# Designing a helical binder for an Arabidopsis fructosidase inhibitor

A helical protein surface that mixes charged and nonpolar side chains poses a chemical problem: a binder must cover the greasy parts while compensating any charges it pulls away from water. Here that surface belongs to cell wall / vacuolar inhibitor of fructosidase 2 from Arabidopsis thaliana, and the binder is an 80-residue miniprotein. All structures and binding outcomes below are computed predictions rather than measurements.

Target: KSNTTTIIESTCKTTNYYKFCVSALKSDPRSPTADTKGLASIMVGVGMTNATSTANYIAGNLSATVKDTVLKKVLQDCSEKYALAADSLRLTIQDLDDEAYDYASMHVLAAQDYPNVCRNIFRRVKGLAYPVEIRRREASLRRICGVVSGILDRLVE

Starting binder: RPGETEEERAERIELEANAEELQRAMRAVAKLYRKLEAQKNAGGLSDEELDDIEYKKADAKDFYNSLSDQYDETLAQLAQ

A model of the two together, with the target as the first chain:
Amino acid sequence: KSNTTTIIESTCKTTNYYKFCVSALKSDPRSPTADTKGLASIMVGVGMTNATSTANYIAGNLSATVKDTVLKKVLQDCSEKYALAADSLRLTIQDLDDEAYDYASMHVLAAQDYPNVCRNIFRRVKGLAYPVEIRRREASLRRICGVVSGILDRLVE
Amino acid sequence: RPGETEEERAERIELEANAEELQRAMRAVAKLYRKLEAQKNAGGLSDEELDDIEYKKADAKDFYNSLSDQYDETLAQLAQ
Repeated sequence: KSNTTTIIESTCKTTNYYKFCVSALKSDPRSPTADTKGLASIMVGVGMTNATSTANYIAGNLSATVKDTVLKKVLQDCSEKYALAADSLRLTIQDLDDEAYDYASMHVLAAQDYPNVCRNIFRRVKGLAYPVEIRRREASLRRICGVVSGILDRLVE
Repeated sequence: RPGETEEERAERIELEANAEELQRAMRAVAKLYRKLEAQKNAGGLSDEELDDIEYKKADAKDFYNSLSDQYDETLAQLAQ
């Protein structure tokens, strides 16, 4: 329908991730009837899934299998940061429901920042390599949060 | 930079991008804080509305301080 193509494309134009934004929104069955707020909510949900999955991956696949107590602690701290990112995105949903778009934008920025905090924790420990899979997941969440922020910019205006 | 390895150059570029990102976030949070303060100063709010604004202001201030600490750390790493 004209609405789904037009609103998705116009919404995604304000983001720095146009192709990703369009692809992600078109793949969700809720998008054909969503307004701009609904499209933001859909993308927040994608971010929540990504952040939760990353927290579980770090805790279960990495931290739980590591013997080095320093690396294990760093990984536990990183898992906690991704859990906090997921929580910030959950708060973003509440803010969207309340139409508190400026406050929503801050919660998205917080969600985007927690992966940076994780990377900085690794930087503080000399000789510790930042795992490639965590770097990949960091980039993915940053992209998702960037799309949400771009959509929120239209709602604030 | 003279004397930099490829790895050191890549890390420096990443730190510089992170510092810029932190500054943009700090400006956005400061703007939100000022907007909330203006809403409070305009008057006519119930006690519940005032409590909500003060909660949001405190939350914004805490986040700003966290970003500021990270910014300072990033600059310290760039100076090494």

Each mutant is built on and compared with the parent sequence, meaning the best design so far. Mutations always refer to the binder.

## 1. E21Y/L32F/Q77E

Problem: What do E21Y/L32F in helix 1 and Q77E in helix 2 do together?

Solution: The mutant ranks better and becomes the parent sequence. Glu21 hydrogen-bonds to target Gln112 and Asn116, whereas Tyr21 rests against Gln112 and hydrogen-bonds to Asp113. Phe32, like leucine, sits against target Asp102, Tyr103 and Met106. Gln77 only grazes target Arg123, but Glu77 forms a salt bridge with it. Any of these mutations could contribute.

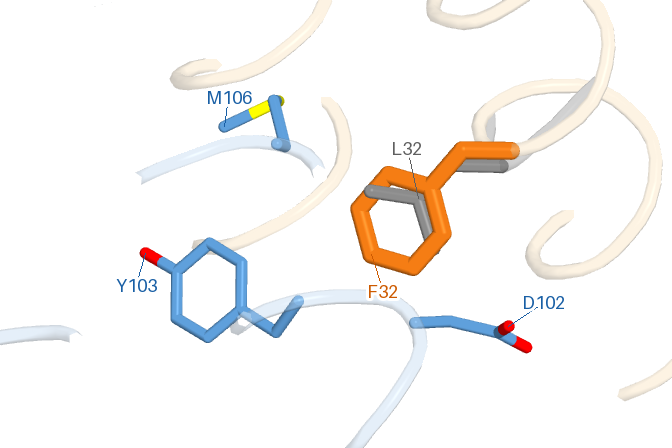
L32F beside target Asp102, Tyr103 and Met106, with the old side chain gray, the new one orange and target residues blue. Only one of the repeated predictions is pictured each time, with dashes for its possible hydrogen bonds; only those that persist from model to model count as bonds in the text.

## 2. F32L/A38K/D59E

Problem: How does F32L/A38K/D59E, spanning both helices, compare?

Solution: It ranks far worse, with no reliable placement on the target. Leu32 already fits the starting design, and Ala38 has no consistent target contact. Suspicion therefore falls on replacing Asp59, which hydrogen-bonds to target Tyr103 and lies against Met106. Glutamate may be too long there, although D59E is not tested alone.

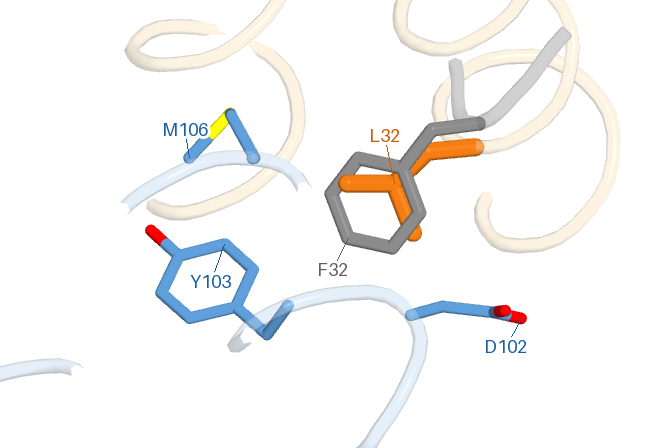
F32L beside target Asp102, Tyr103 and Met106.

## 3. Y21E/F32Y/E77M

Problem: What follows from Y21E/F32Y/E77M?

Solution: Binding is predicted to be much weaker, and the docking is uncertain. Position 21 reverts to its starting residue, and Met77 cannot form a salt bridge with target Arg123. Tyr32 adds a hydroxyl that may be awkward to bury near target Met106, but the causes cannot be separated.

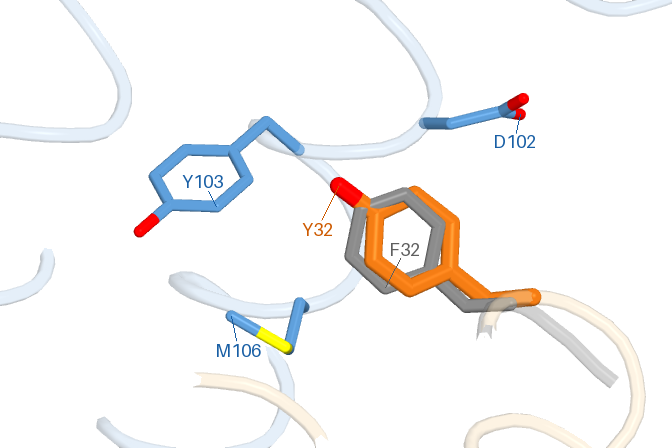
F32Y beside target Asp102, Tyr103 and Met106.

## 4. F32Y/F63K/Q70M

Problem: What if F32Y accompanies F63K/Q70M in helix 2?

Solution: This mutant ranks far worse and yields no trustworthy complex. In the parent sequence, Phe63 covers target Met106, Leu109 and Ala110 and reaches Asp113, to which binder Gln70 hydrogen-bonds. Lysine plausibly suits that largely nonpolar patch poorly, and methionine cannot donate glutamine's hydrogen bond.

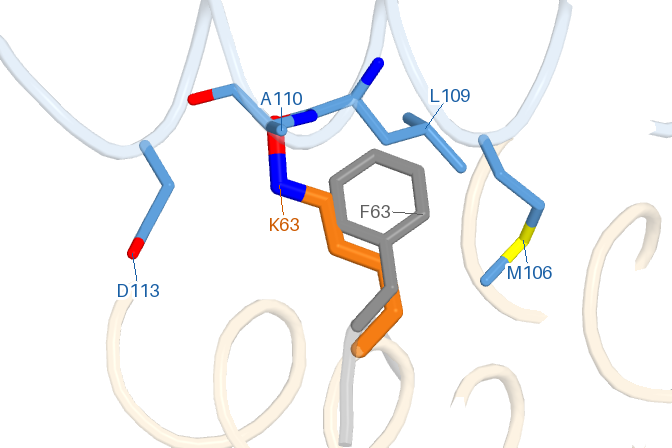
F63K near target Met106, Leu109, Ala110 and Asp113, with the old binder overlaid on the new pose.

## 5. V29M/F32V/K35Y

Problem: How does the binder fare with V29M/F32V/K35Y along helix 1?

Solution: It is expected to be a much weaker binder, with no dependable position. In the parent sequence, Val29 and Phe32 touch target Met106, while Lys35 pairs with target Asp102. Removing that charge while reshaping the neighboring packing may explain the loss.

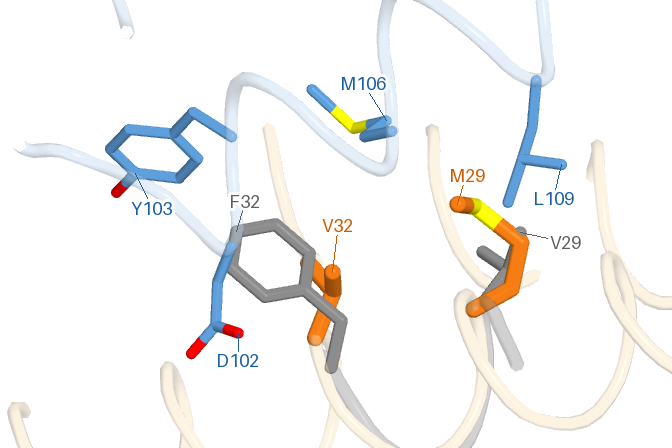
V29M/F32V beside target Asp102, Tyr103, Met106 and Leu109.

## 6. F32R/K56W/F63E

Problem: What is the effect of F32R/K56W/F63E?

Solution: The design ranks far worse, and its new contacts cannot be assigned. Charges replace both phenylalanines that touch target Met106, and bulky tryptophan replaces the lysine lying against target Tyr103. The cost of burying charge is a likely contributor.

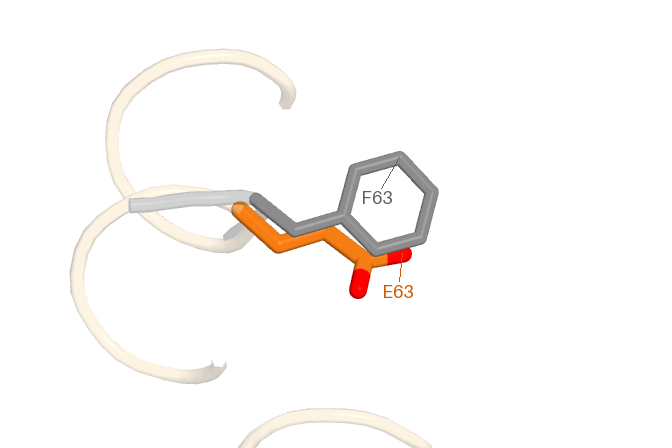
F63E with the old binder overlaid on the new pose and no target residue near enough to draw.

## 7. F32R/D59T/F63A

Problem: Where does F32R/D59T/F63A rank?

Solution: It ranks far worse, without a convincing binding mode. Alanine cannot fill the space of Phe63, threonine may miss Asp59's hydrogen bond to target Tyr103, and Arg32 brings charge to a packing position. Together they probably dismantle the fit around target Met106.

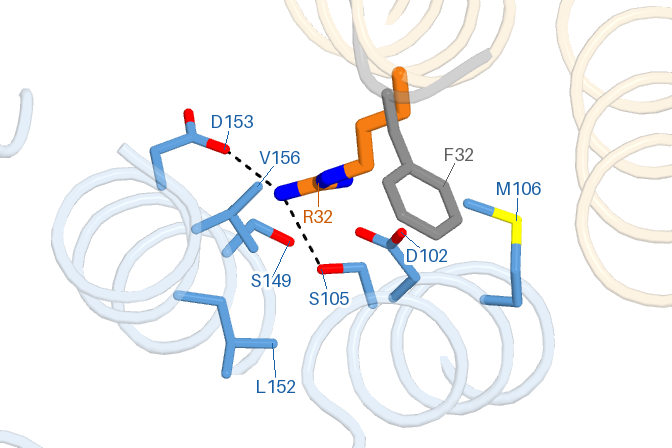
F32R near target Asp102, Ser105, Met106, Ser149, Leu152, Asp153 and Val156, with the old binder overlaid on the new pose.

## 8. E14R

Problem: What does E14R in helix 1 do alone?

Solution: The mutant is predicted to bind far more weakly and cannot be placed reliably. Glu14 forms salt bridges with target Arg119 and Arg135, so arginine presumably turns attraction into repulsion. Here the loss belongs to a single mutation.

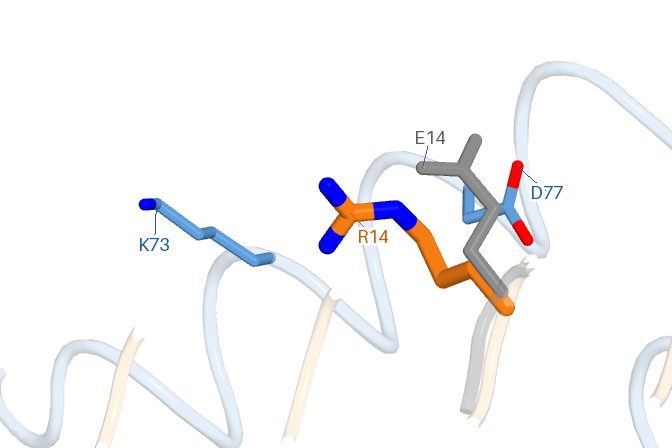
E14R near target Lys73 and Asp77, with the old binder overlaid on the new pose.

## 9. A25T

Problem: What does A25T in helix 1 do alone?

Solution: The mutant is predicted to bind more tightly and becomes the parent sequence. Both alanine and threonine touch target Leu109, but threonine may fill the space more snugly. Elsewhere, binder Asp59 gains a hydrogen bond to target His107, while binder Ala60 and Glu73 settle against target Met106 and Arg124, respectively. This suggests a small, favorable shift in how the binder sits.

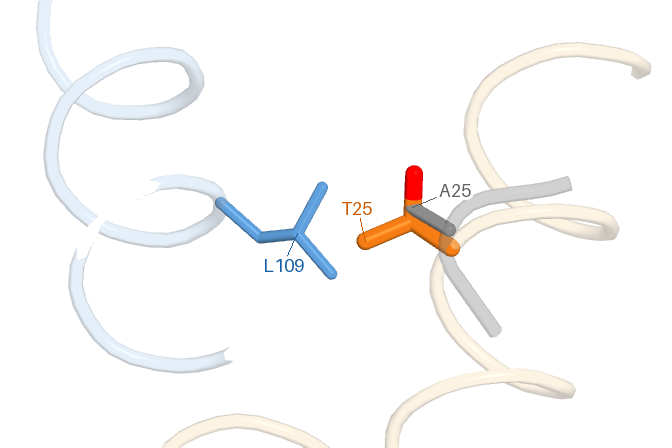
A25T beside target Leu109.

## 10. N18A/F32N/F63R

Problem: How does N18A/F32N/F63R compare?

Solution: A far weaker binder is expected, and no clear complex emerges. Ala18 cannot keep asparagine's hydrogen bond to target Asn116. Polar Asn32 and charged Arg63 are also probably poor substitutes for the hydrophobic cover over target Met106.

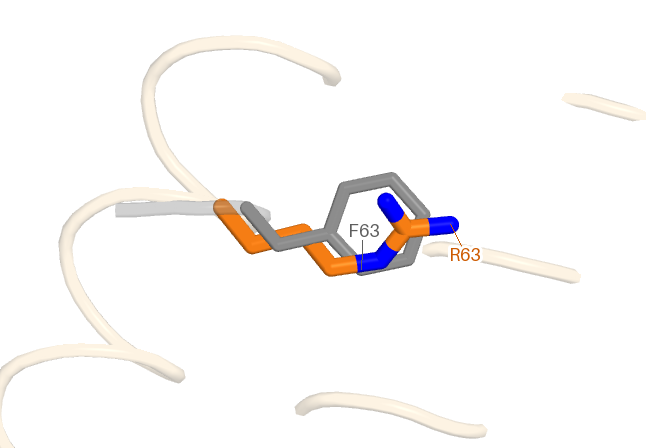
F63R with the old binder overlaid on the new pose and no target residue near enough to draw.

## 11. N18D/F32L/E77M

Problem: What happens with N18D/F32L/E77M?

Solution: It ranks slightly better and becomes the parent sequence. Position 18, in helix 1, trades its hydrogen bond to target Asn116 for salt bridges with target Arg119 and Arg123, and binder Glu14 now pairs with Arg123 too. Leu32 keeps phenylalanine's partners. Met77 still leans on target Arg123 but loses the salt bridge. Asp18 may offset that loss, though no mutant isolates it. F32L is evidently tolerable here, which supports the reading of mutant 2.

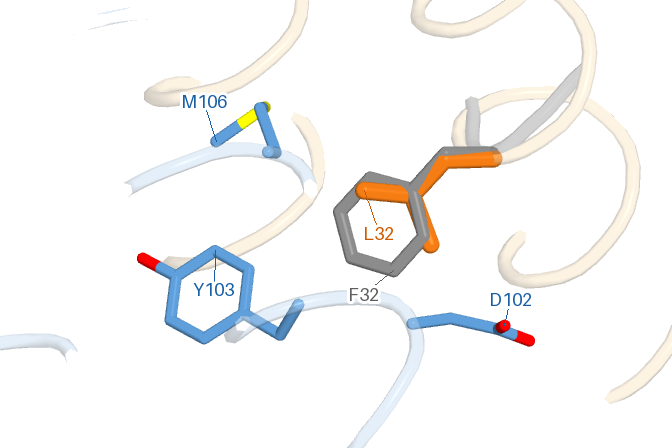
F32L beside target Asp102, Tyr103 and Met106.

## 12. Y21R/L22K/A60V

Problem: What comes of Y21R/L22K in helix 1 with A60V in helix 2?

Solution: Predicted binding is slightly weaker, so the parent sequence stays. Tyr21's hydrogen bonds to target Asp113 and Asn116 disappear, and Arg21 lies near the like-charged target Arg142. Lys22, unlike the leucine that only brushes target Asp113, pairs with that acid and hydrogen-bonds to Asn116. Val60 adds contact with target Tyr103. However, binder Asp18 loses target Arg119 and binder Val29 loses target Met106. These losses and the repulsion may narrowly outweigh the gains.

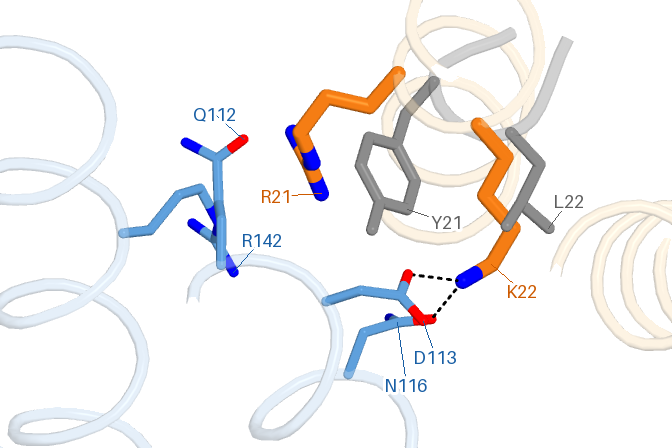
Y21R/L22K beside target Gln112, Asp113, Asn116 and Arg142.

## 13. L32G/K56M/Q70R

Problem: How does L32G/K56M/Q70R fare?

Solution: It ranks worse and is set aside. Met56 extends lysine's contact with target Tyr103 to Met106 and His107. Arg70 replaces a hydrogen bond to target Asp113 with a salt bridge and reaches Asn116 and Asn120. Gly32, however, gives up nearly all of leucine's packing, and binder Asp59 loses target Tyr103. The gap, perhaps with glycine's tendency to loosen helices, seems to cost more than the added contacts repay.

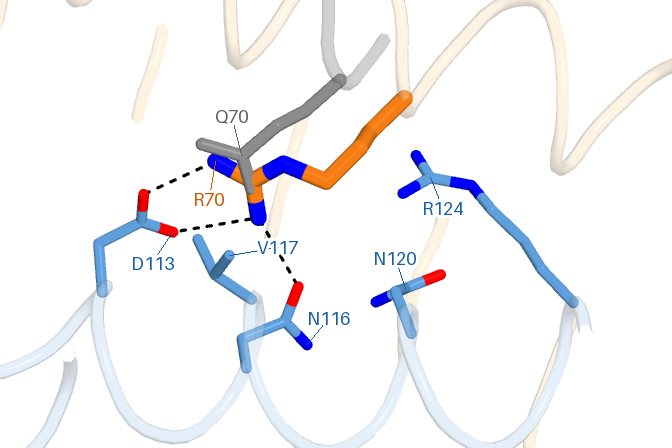
Q70R beside target Asp113, Asn116, Val117, Asn120 and Arg124.

## 14. Y21R/A60V/Q70E

Problem: What does Y21R/A60V/Q70E do?

Solution: It ranks about the same, leaving the parent sequence in place. This time Arg21 replaces tyrosine's hydrogen bonds with a salt bridge to target Asp113, and Val60 again reaches target Tyr103. Glu70 puts a negative charge beside Asp113 where glutamine offers a hydrogen bond, and some packing against target Met106 and Asp102 is lost. The effects may cancel.

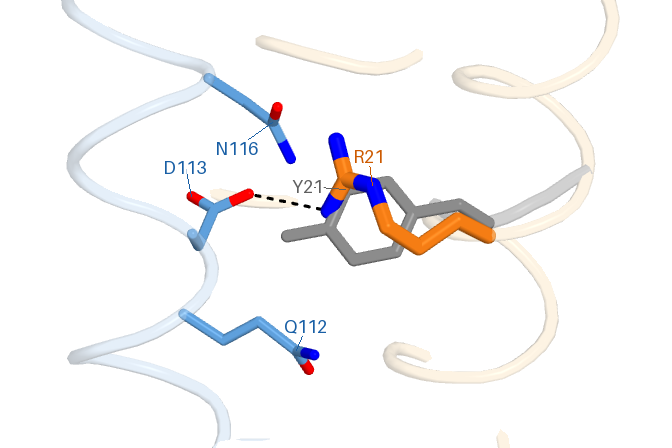
Y21R beside target Gln112, Asp113 and Asn116.

## What the predictions favor

The best design is mutant 11, which ranks far better than the start and differs from it by N18D/E21Y/A25T/Q77M.

Final binder: RPGETEEERAERIELEADAEYLQRTMRAVAKLYRKLEAQKNAGGLSDEELDDIEYKKADAKDFYNSLSDQYDETLAMLAQ

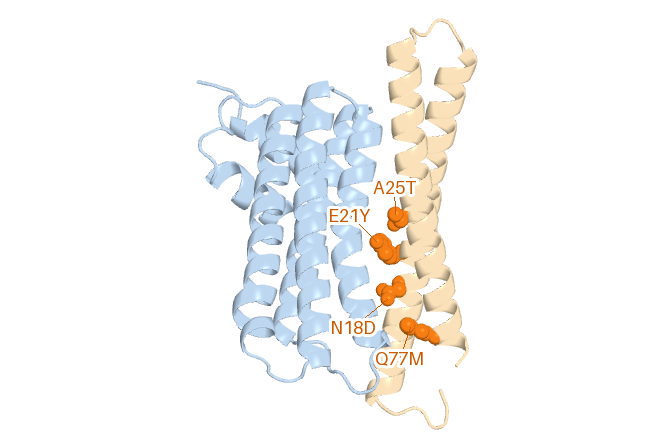
The final complex, with the target pale blue, the binder pale orange and side chains that differ from the start as orange spheres.

Around target Tyr103, Met106 and Leu109, the predictions favor close, mostly nonpolar packing from the binder: leucine or phenylalanine at 32, Phe63, Val29, and threonine over alanine at 25. At the rim, the best design keeps Asp59 hydrogen-bonded to target Tyr103 and His107, and Lys35 paired with target Asp102.

Opposite target Arg119, Arg123, Arg124 and Arg135, they favor acids: binder Glu11, Glu14, Asp18 and Glu73. Between these regions, binder Tyr21 and Gln70 offer hydrogen bonds to target Asp113.

The predictions argue against arginine at 14 and, less directly because the mutations come in groups, against charged, polar or very small residues at 32 and 63, or replacing Asp59. Extra contacts elsewhere do not appear to make up for a hole in the hydrophobic packing.